# Changes to a nanobody at the helix and strand face of ZapA

The starting design was a 117-residue nanobody modelled against a helix and neighbouring strand of the bacterial cell division protein ZapA.

Target sequence: MSNITIEINNREFLIACPDGEEERVLKLAERFSERVSKISERLNDLDHQRLFLIAGIEAEEDNQNILESQGIEQSTRRLKKILERLEKVE

Starting binder: QVQLVESGGGLVQAGGSLRLSCAASGIPSDSYARAWYRQDPGKQRALVARISSGSILYYDDSVKGRFTISRDNAKNTVHLQMNSLKPEDTAVYYCNAYNPGTDEEYWGQGTQVTVSS

Backbone model:
Amino acid sequence: MSNITIEINNREFLIACPDGEEERVLKLAERFSERVSKISERLNDLDHQRLFLIAGIEAEEDNQNILESQGIEQSTRRLKKILERLEKVE
Amino acid sequence: QVQLVESGGGLVQAGGSLRLSCAASGIPSDSYARAWYRQDPGKQRALVARISSGSILYYDDSVKGRFTISRDNAKNTVHLQMNSLKPEDTAVYYCNAYNPGTDEEYWGQGTQVTVSS
């Protein structure tokens, strides 16, 4: 077990990682950081909790889209509903 | 055409220092993660240090406090400062570039580092 330090949206996180999995985890973190950056460009002034929540939901939506083999259209509909719910939270 | 060119390897005595450099061409300087790997004879390449475009830094436990990875985006170059070298650091070191958005990955041809006791 080793610890890796990652930085996403100017915040540092320490993640425990099984030995030998460091490269895999780092590549996943880099992909997630890319997603966070793209969302931040689209949606101004979100706090980091909401930004990471949206990024996590988008990642889950992409995963379900792959499993379904039905295409992307369902993902857009689900994401739209999630954003509407987040906008109600102050 | 993408090229990664390593330099700065060589022979050094234990306790000495080397600075590896990796100049890239054919890729943007700010969208790729850059890394140094090492390969021991008969083994798979192992990650030594990594620096991403998003400021993620990683060092293998065996090199923490002795090695420092840095990047110069203006020159599209990444460096590995290797201090307090040990005979166990002897290996071929490879430079790597990875685009997390496209999953494209590129490798240099490697540079030999030899640390004598």

Every structure and binding effect described here was computed, not measured. Numbering runs sequentially along each chain, without an antibody scheme.

The binder's framework residues Tyr37 and Leu47 met target Glu23, with Tyr37 making a hydrogen bond. In CDR2, Arg50 formed a salt bridge with target Glu30, while Ile56 and Tyr58 spanned helix and strand. In CDR3, Tyr98 and Glu105 engaged target Lys27, and Pro100 lay against Glu30 and Arg31. Each variant was compared with the parent sequence, meaning the best design up to that point.

## CDR2 and CDR3 along the target helix

The variant with Ser52Gly and Tyr98Arg had lower predicted affinity than the parent sequence. Ser52 had rested against target Glu30 and Tyr98 against target Lys27, but the variant could not be placed reliably. Arginine beside a lysine may be repelled, though losing the serine side chain could also have mattered.

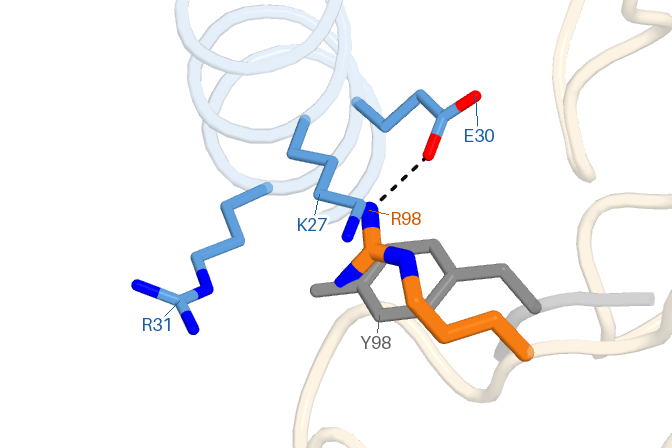
Tyr98Arg near target Lys27, Glu30 and Arg31, with the old side chain gray, the new one orange and target residues blue. Throughout, dashed lines are the polar contacts of just the one model drawn; the description keeps to bonds found in a majority of the models.

Introduced together, Ser52Glu and Tyr58Leu were a predicted setback for binding. No dependable binding geometry emerged. Glu52 would put a negative charge beside target Glu30, and leucine offers less surface than the ring that had covered target Ile4, Glu22 and Leu26.

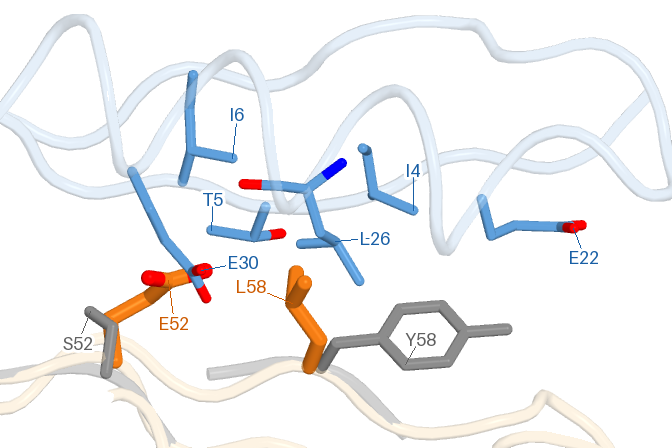
Tyr58Leu and Ser52Glu laid onto the parent's pose, near target Ile4, Glu22, Leu26 and Glu30.

Gly54Ser with Tyr58Gly was expected to make the binder stick less tightly. Gly54 had only grazed target Glu7, whereas Tyr58 had bridged strand and helix. Removing that ring seems the likelier problem, but the paired changes and uncertain placement left this open.

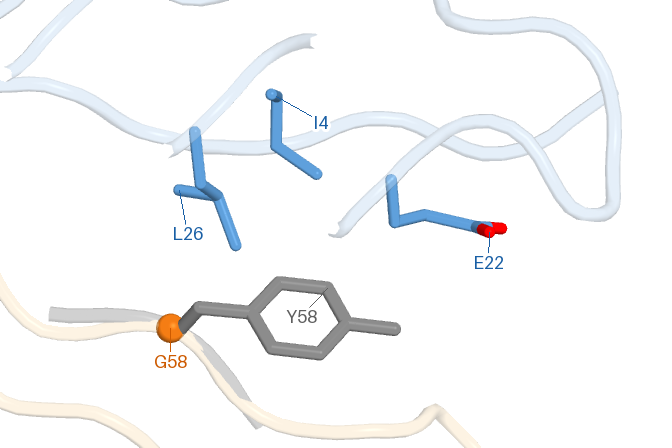
Tyr58Gly laid onto the parent's pose, near target Ile4, Glu22 and Leu26.

For Ala33Arg with Tyr98Asp, computed affinity decreased. Ala33, in CDR1, had been just within reach of target Glu30, so both new charges looked complementary on paper, Arg33 to Glu30 and Asp98 to Lys27. Yet the complex was poorly defined, and crowding or loss of the ring may have outweighed any attraction.

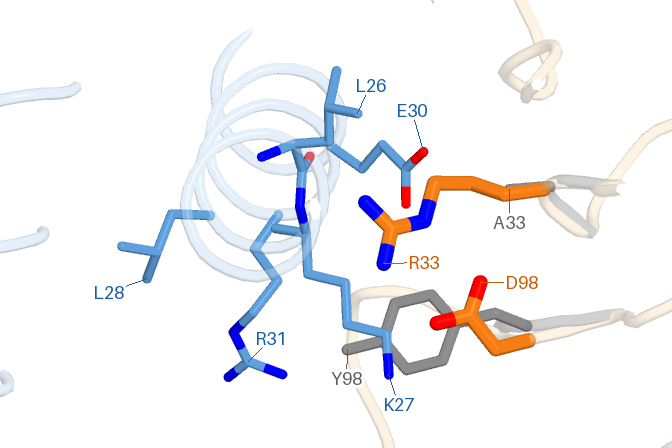
Ala33Arg and Tyr98Asp laid onto the parent's pose, near target Lys27, Glu30 and Arg31.

Bringing in Gly54Arg and Tyr58Arg set predicted binding back. Target Glu7 and Glu22 offered possible charge partners, but no trustworthy arrangement was found. A flexible, charged side chain at 58 may be a poor cover for the target's hydrophobic Ile4 and Leu26.

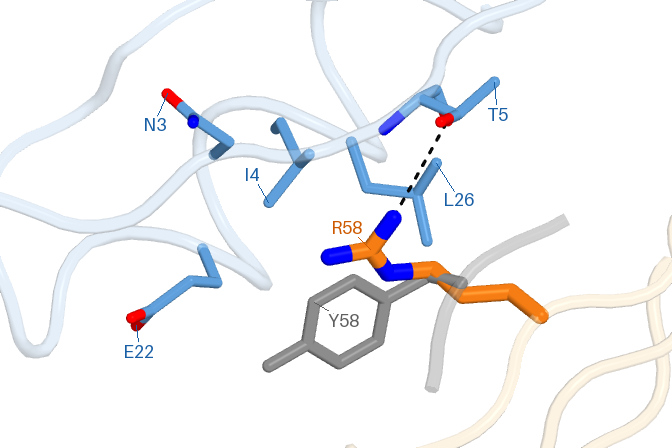
Tyr58Arg near target Ile4, Glu22 and Leu26.

Put simply, Ala33Lys with Tyr98Arg was predicted to loosen the binder's hold. The new contacts could not be established. Both changes added long, positive side chains close to a stretch of target already carrying Lys27 and Arg31, which may have offset any pull from Glu30.

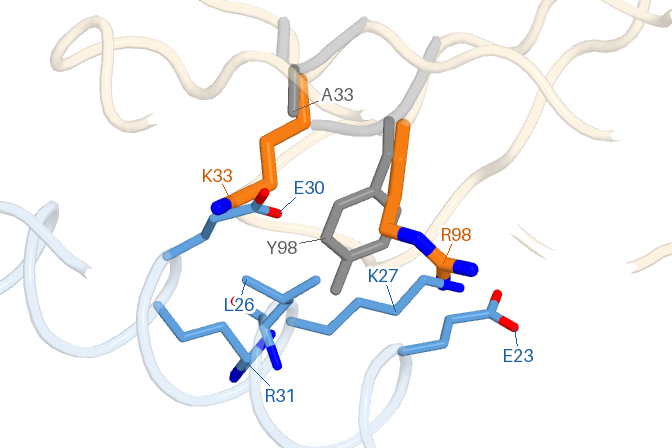
Tyr98Arg and Ala33Lys laid onto the parent's pose, near target Lys27, Glu30 and Arg31.

The variant with Tyr58Trp and Tyr98His had higher predicted affinity, and became the parent sequence. Trp58 covered target Ile4, Glu22 and Leu26 as tyrosine had, perhaps more fully, and His98 kept a ring against target Lys27. Elsewhere, binder Arg50 shifted from Leu26 toward the like-charged Lys27, and binder Glu105 lost an unfavorable approach to Glu23. Neither change could be credited alone.

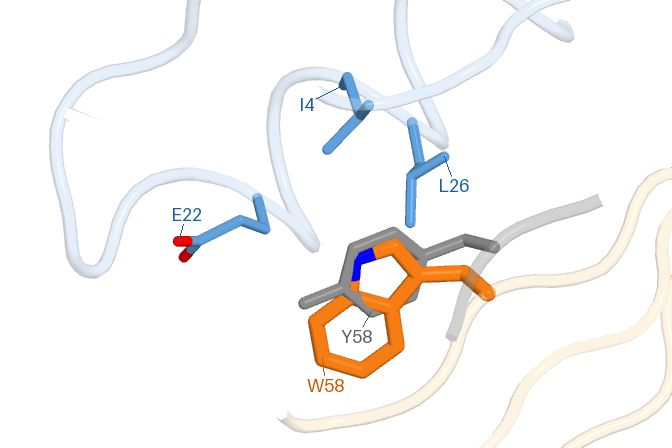
Tyr58Trp near target Ile4, Glu22 and Leu26.

## The CDR3 loop and position 33 of CDR1

Introduced into this new parent, Pro100Asn was a large setback for predicted binding. Proline had nestled against target Glu30, Arg31 and Glu34, with a backbone hydrogen bond to Arg31. Asparagine left the placement uncertain, suggesting that proline's rigid ring both supplied packing and held the loop in shape.

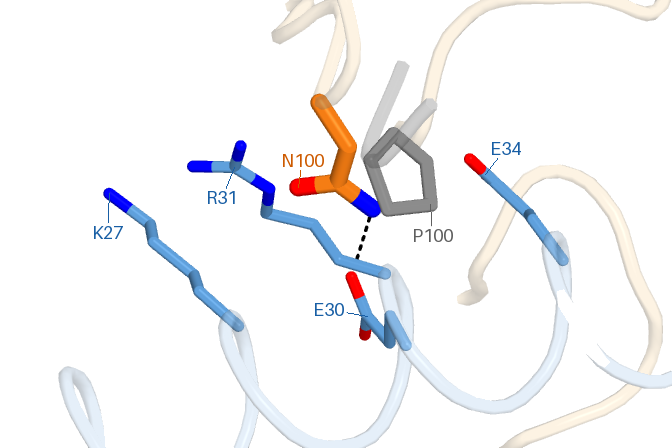
Pro100Asn near target Glu30, Arg31 and Glu34.

Ala33Ile with Asp103Glu was expected to make the binder stick far less tightly. The original residues had only brushed target Glu30 and Arg31, respectively, and the variant had no well-defined fit. Branched isoleucine may have needed more room than was available, though the longer acid could have contributed.

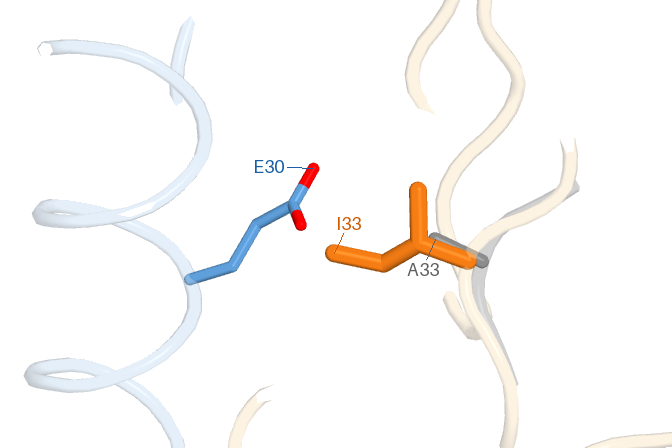
Ala33Ile laid onto the parent's pose, near target Glu30.

With His98Glu and Pro100Asn, computed affinity fell sharply. The complex was again unresolved. Glutamate might have paired with target Lys27, where histidine had rested, but it did not rescue the loss of proline, which was already costly alone.

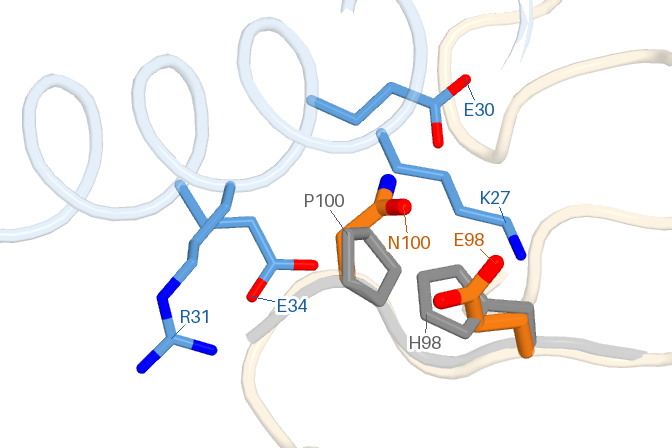
Pro100Asn and His98Glu laid onto the parent's pose, near target Lys27, Glu30, Arg31 and Glu34.

On its own, Ala33Asn was a major predicted setback. Alanine's faint contact with target Glu30 hardly explained why the variant lacked a reliable pose. Every larger residue tried here had appeared in a losing variant, so space was probably tight.

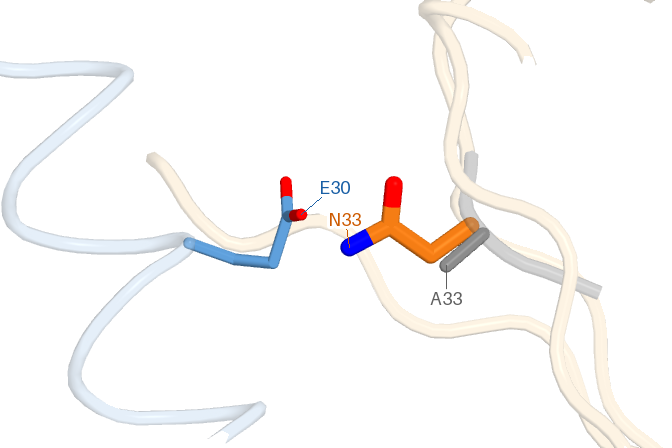
Ala33Asn near target Glu30.

In the model, Asn99Phe made the binder hold on much less tightly. Asn99 had only skimmed target Glu34, so lost contacts did not explain the result. The variant could not be positioned with confidence, possibly because a bulky ring disturbed the loop next to Pro100.

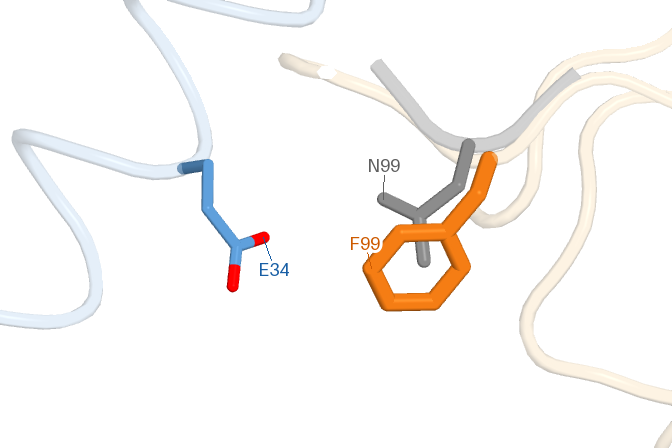
Asn99Phe near target Glu34.

## The CDR3 tip and other loop positions

The variant with Trp58Phe and Gly101Arg had lower predicted affinity than the parent. Phe58 still reached target Ile4, Glu22 and Leu26. Gly101 had made backbone hydrogen bonds to target Arg31 and Glu34, but Arg101 kept only the first and brought its positive charge near Lys38. Binder Ile56 and Pro100 also lost touch with Glu7 and Glu34, respectively. Repulsion, the smaller ring or both may have been responsible.

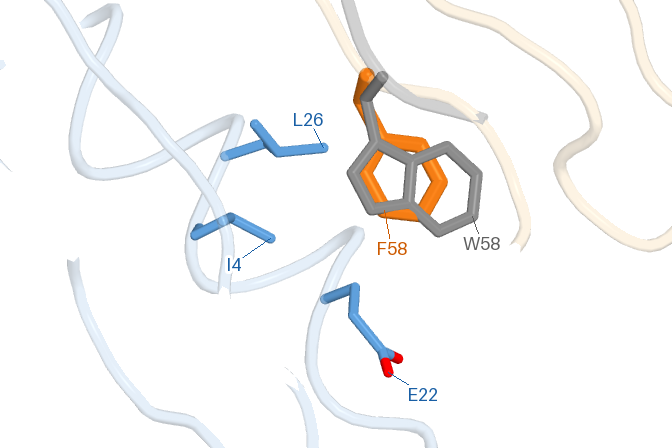
Trp58Phe near target Ile4, Glu22 and Leu26.

Introduced together, Pro100Gln and Asp103Trp were a severe setback for computed binding. No credible arrangement replaced proline's fit against target Glu30, Arg31 and Glu34. This agreed with a need for proline, although putting tryptophan in place of the aspartate near target Arg31 might also have hurt.

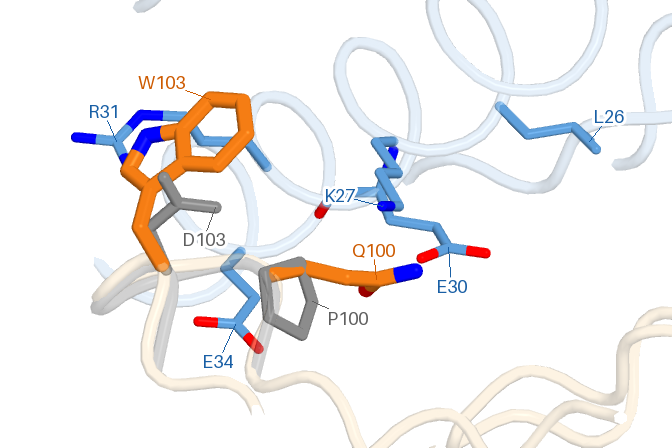
Pro100Gln and Asp103Trp laid onto the parent's pose, near target Glu30, Arg31 and Glu34.

Put simply, Ser31Lys with Gly101Trp was predicted to make the binder stick more tightly, and both were carried forward. Ser31 had grazed target Glu34, while Lys31 made no lasting contact. Trp101 kept the backbone hydrogen bond to target Arg31 and spread across Arg31, Glu34, Arg35 and Lys38, although its bond to Glu34 and Pro100's contact there were lost. An uncharged ring can lie on the hydrocarbon stems of such residues and interact with their positive ends. That made tryptophan the likelier contributor, though it was never tested alone.

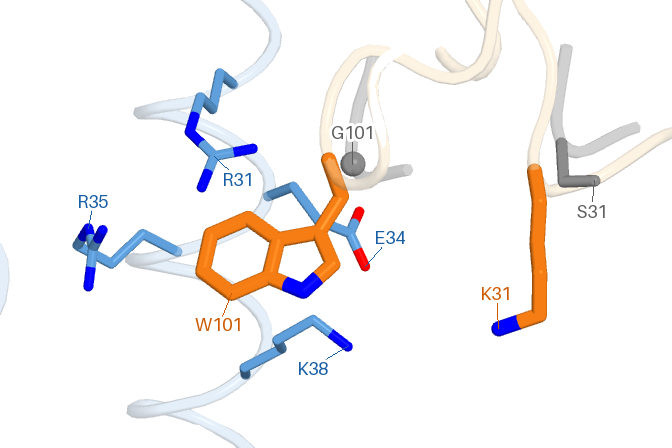
Gly101Trp and Ser31Lys with target Arg31, Glu34, Arg35 and Lys38.

## CDR2 between helix and strand

For Arg50Tyr with Ile56Val, predicted affinity dropped steeply. Arg50 had lain against target Lys27 and formed the salt bridge to Glu30, while Ile56 had touched target Glu7. Tyrosine cannot supply that charge and valine has less reach, either of which might explain why the variant found no clear seat.

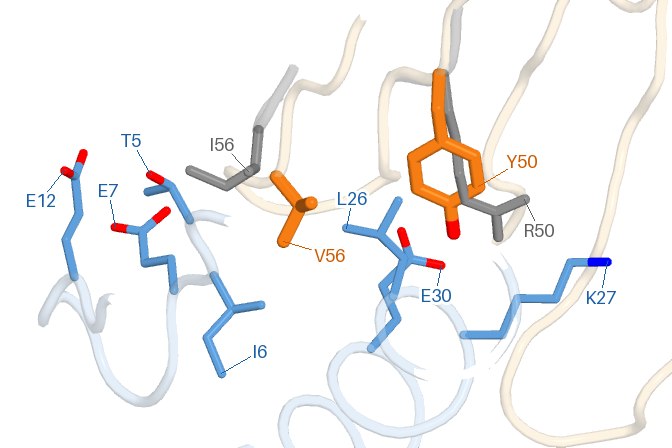
Ile56Val and Arg50Tyr laid onto the parent's pose, near target Glu7, Lys27 and Glu30.

Introduced alone, Gly54Lys was a predicted improvement for binding and joined the parent sequence. Where glycine had scarcely reached target Glu7, lysine lay against it and formed a salt bridge, the probable source of the gain. The earlier Gly54Arg variant had also lost Tyr58, so its result did not argue against positive charge here.

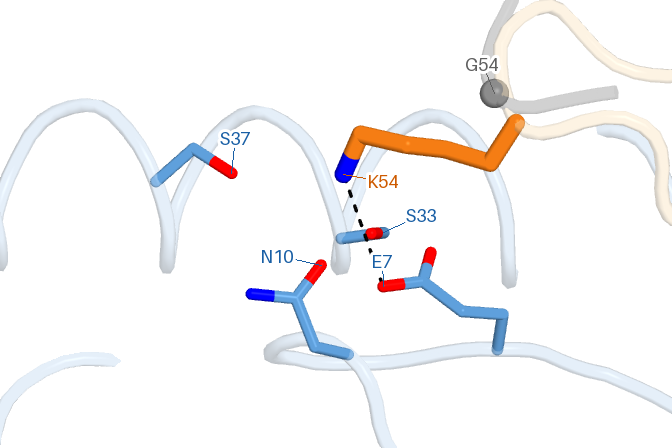
Gly54Lys near target Glu7, Asn10, Ser33 and Ser37.

Ser52Tyr was expected to make the binder stick far less tightly. Serine had fitted against target Glu30, and with tyrosine the binding geometry became unreliable. The large ring probably crowded that spot, close to the salt bridge from binder Arg50.

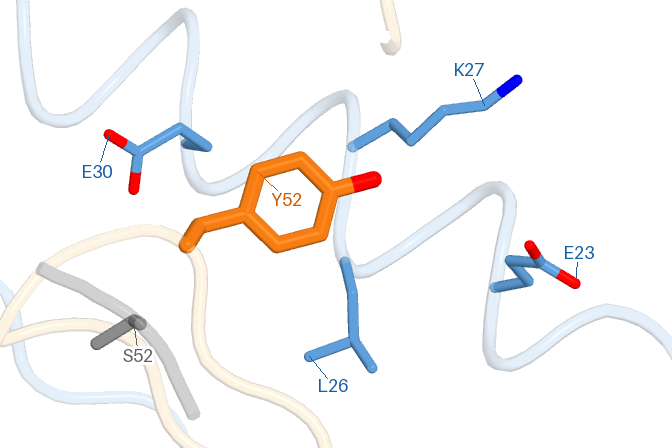
Ser52Tyr near target Leu26, Lys27 and Glu30.

## What ZapA wants from a binder

The best design carried Ser31Lys, Gly54Lys, Tyr58Trp, Tyr98His and Gly101Trp. Its predicted binding was far better than the starting design's, although the modelled interface was only moderately certain.

Final binder: QVQLVESGGGLVQAGGSLRLSCAASGIPSDKYARAWYRQDPGKQRALVARISSKSILWYDDSVKGRFTISRDNAKNTVHLQMNSLKPEDTAVYYCNAHNPWTDEEYWGQGTQVTVSS

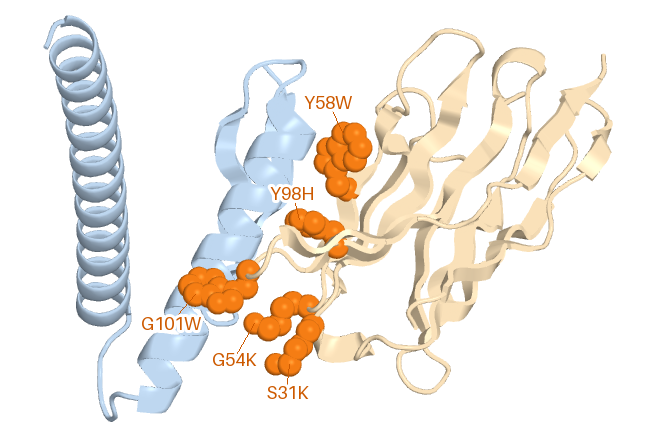
The whole final complex, with the target pale blue, the binder pale orange and side chains that differ from the start as orange spheres.

The predictions favored a large aromatic at binder position 58 over target Ile4, Glu22 and Leu26, and another at 101 across target Arg31, Glu34, Arg35 and Lys38. They also favored a ring at 98 against target Lys27, and proline at 100. These preferences, apart from the proline, were inferred from paired changes.

Charge was favored where it had a specific partner: binder Lys54 with target Glu7, and the retained Arg50 with Glu30. The salt bridge from binder Glu105 to Lys27 and the framework contacts with Glu23 persisted but were never varied.

The predictions argued for keeping the binder's small Ala33 and Ser52 beside target Glu30, and against bulk at 99 or replacing Pro100. Variants with strongly charged residues at 58, 98 or 101 also fared worse, even where an opposite charge lay nearby on the target.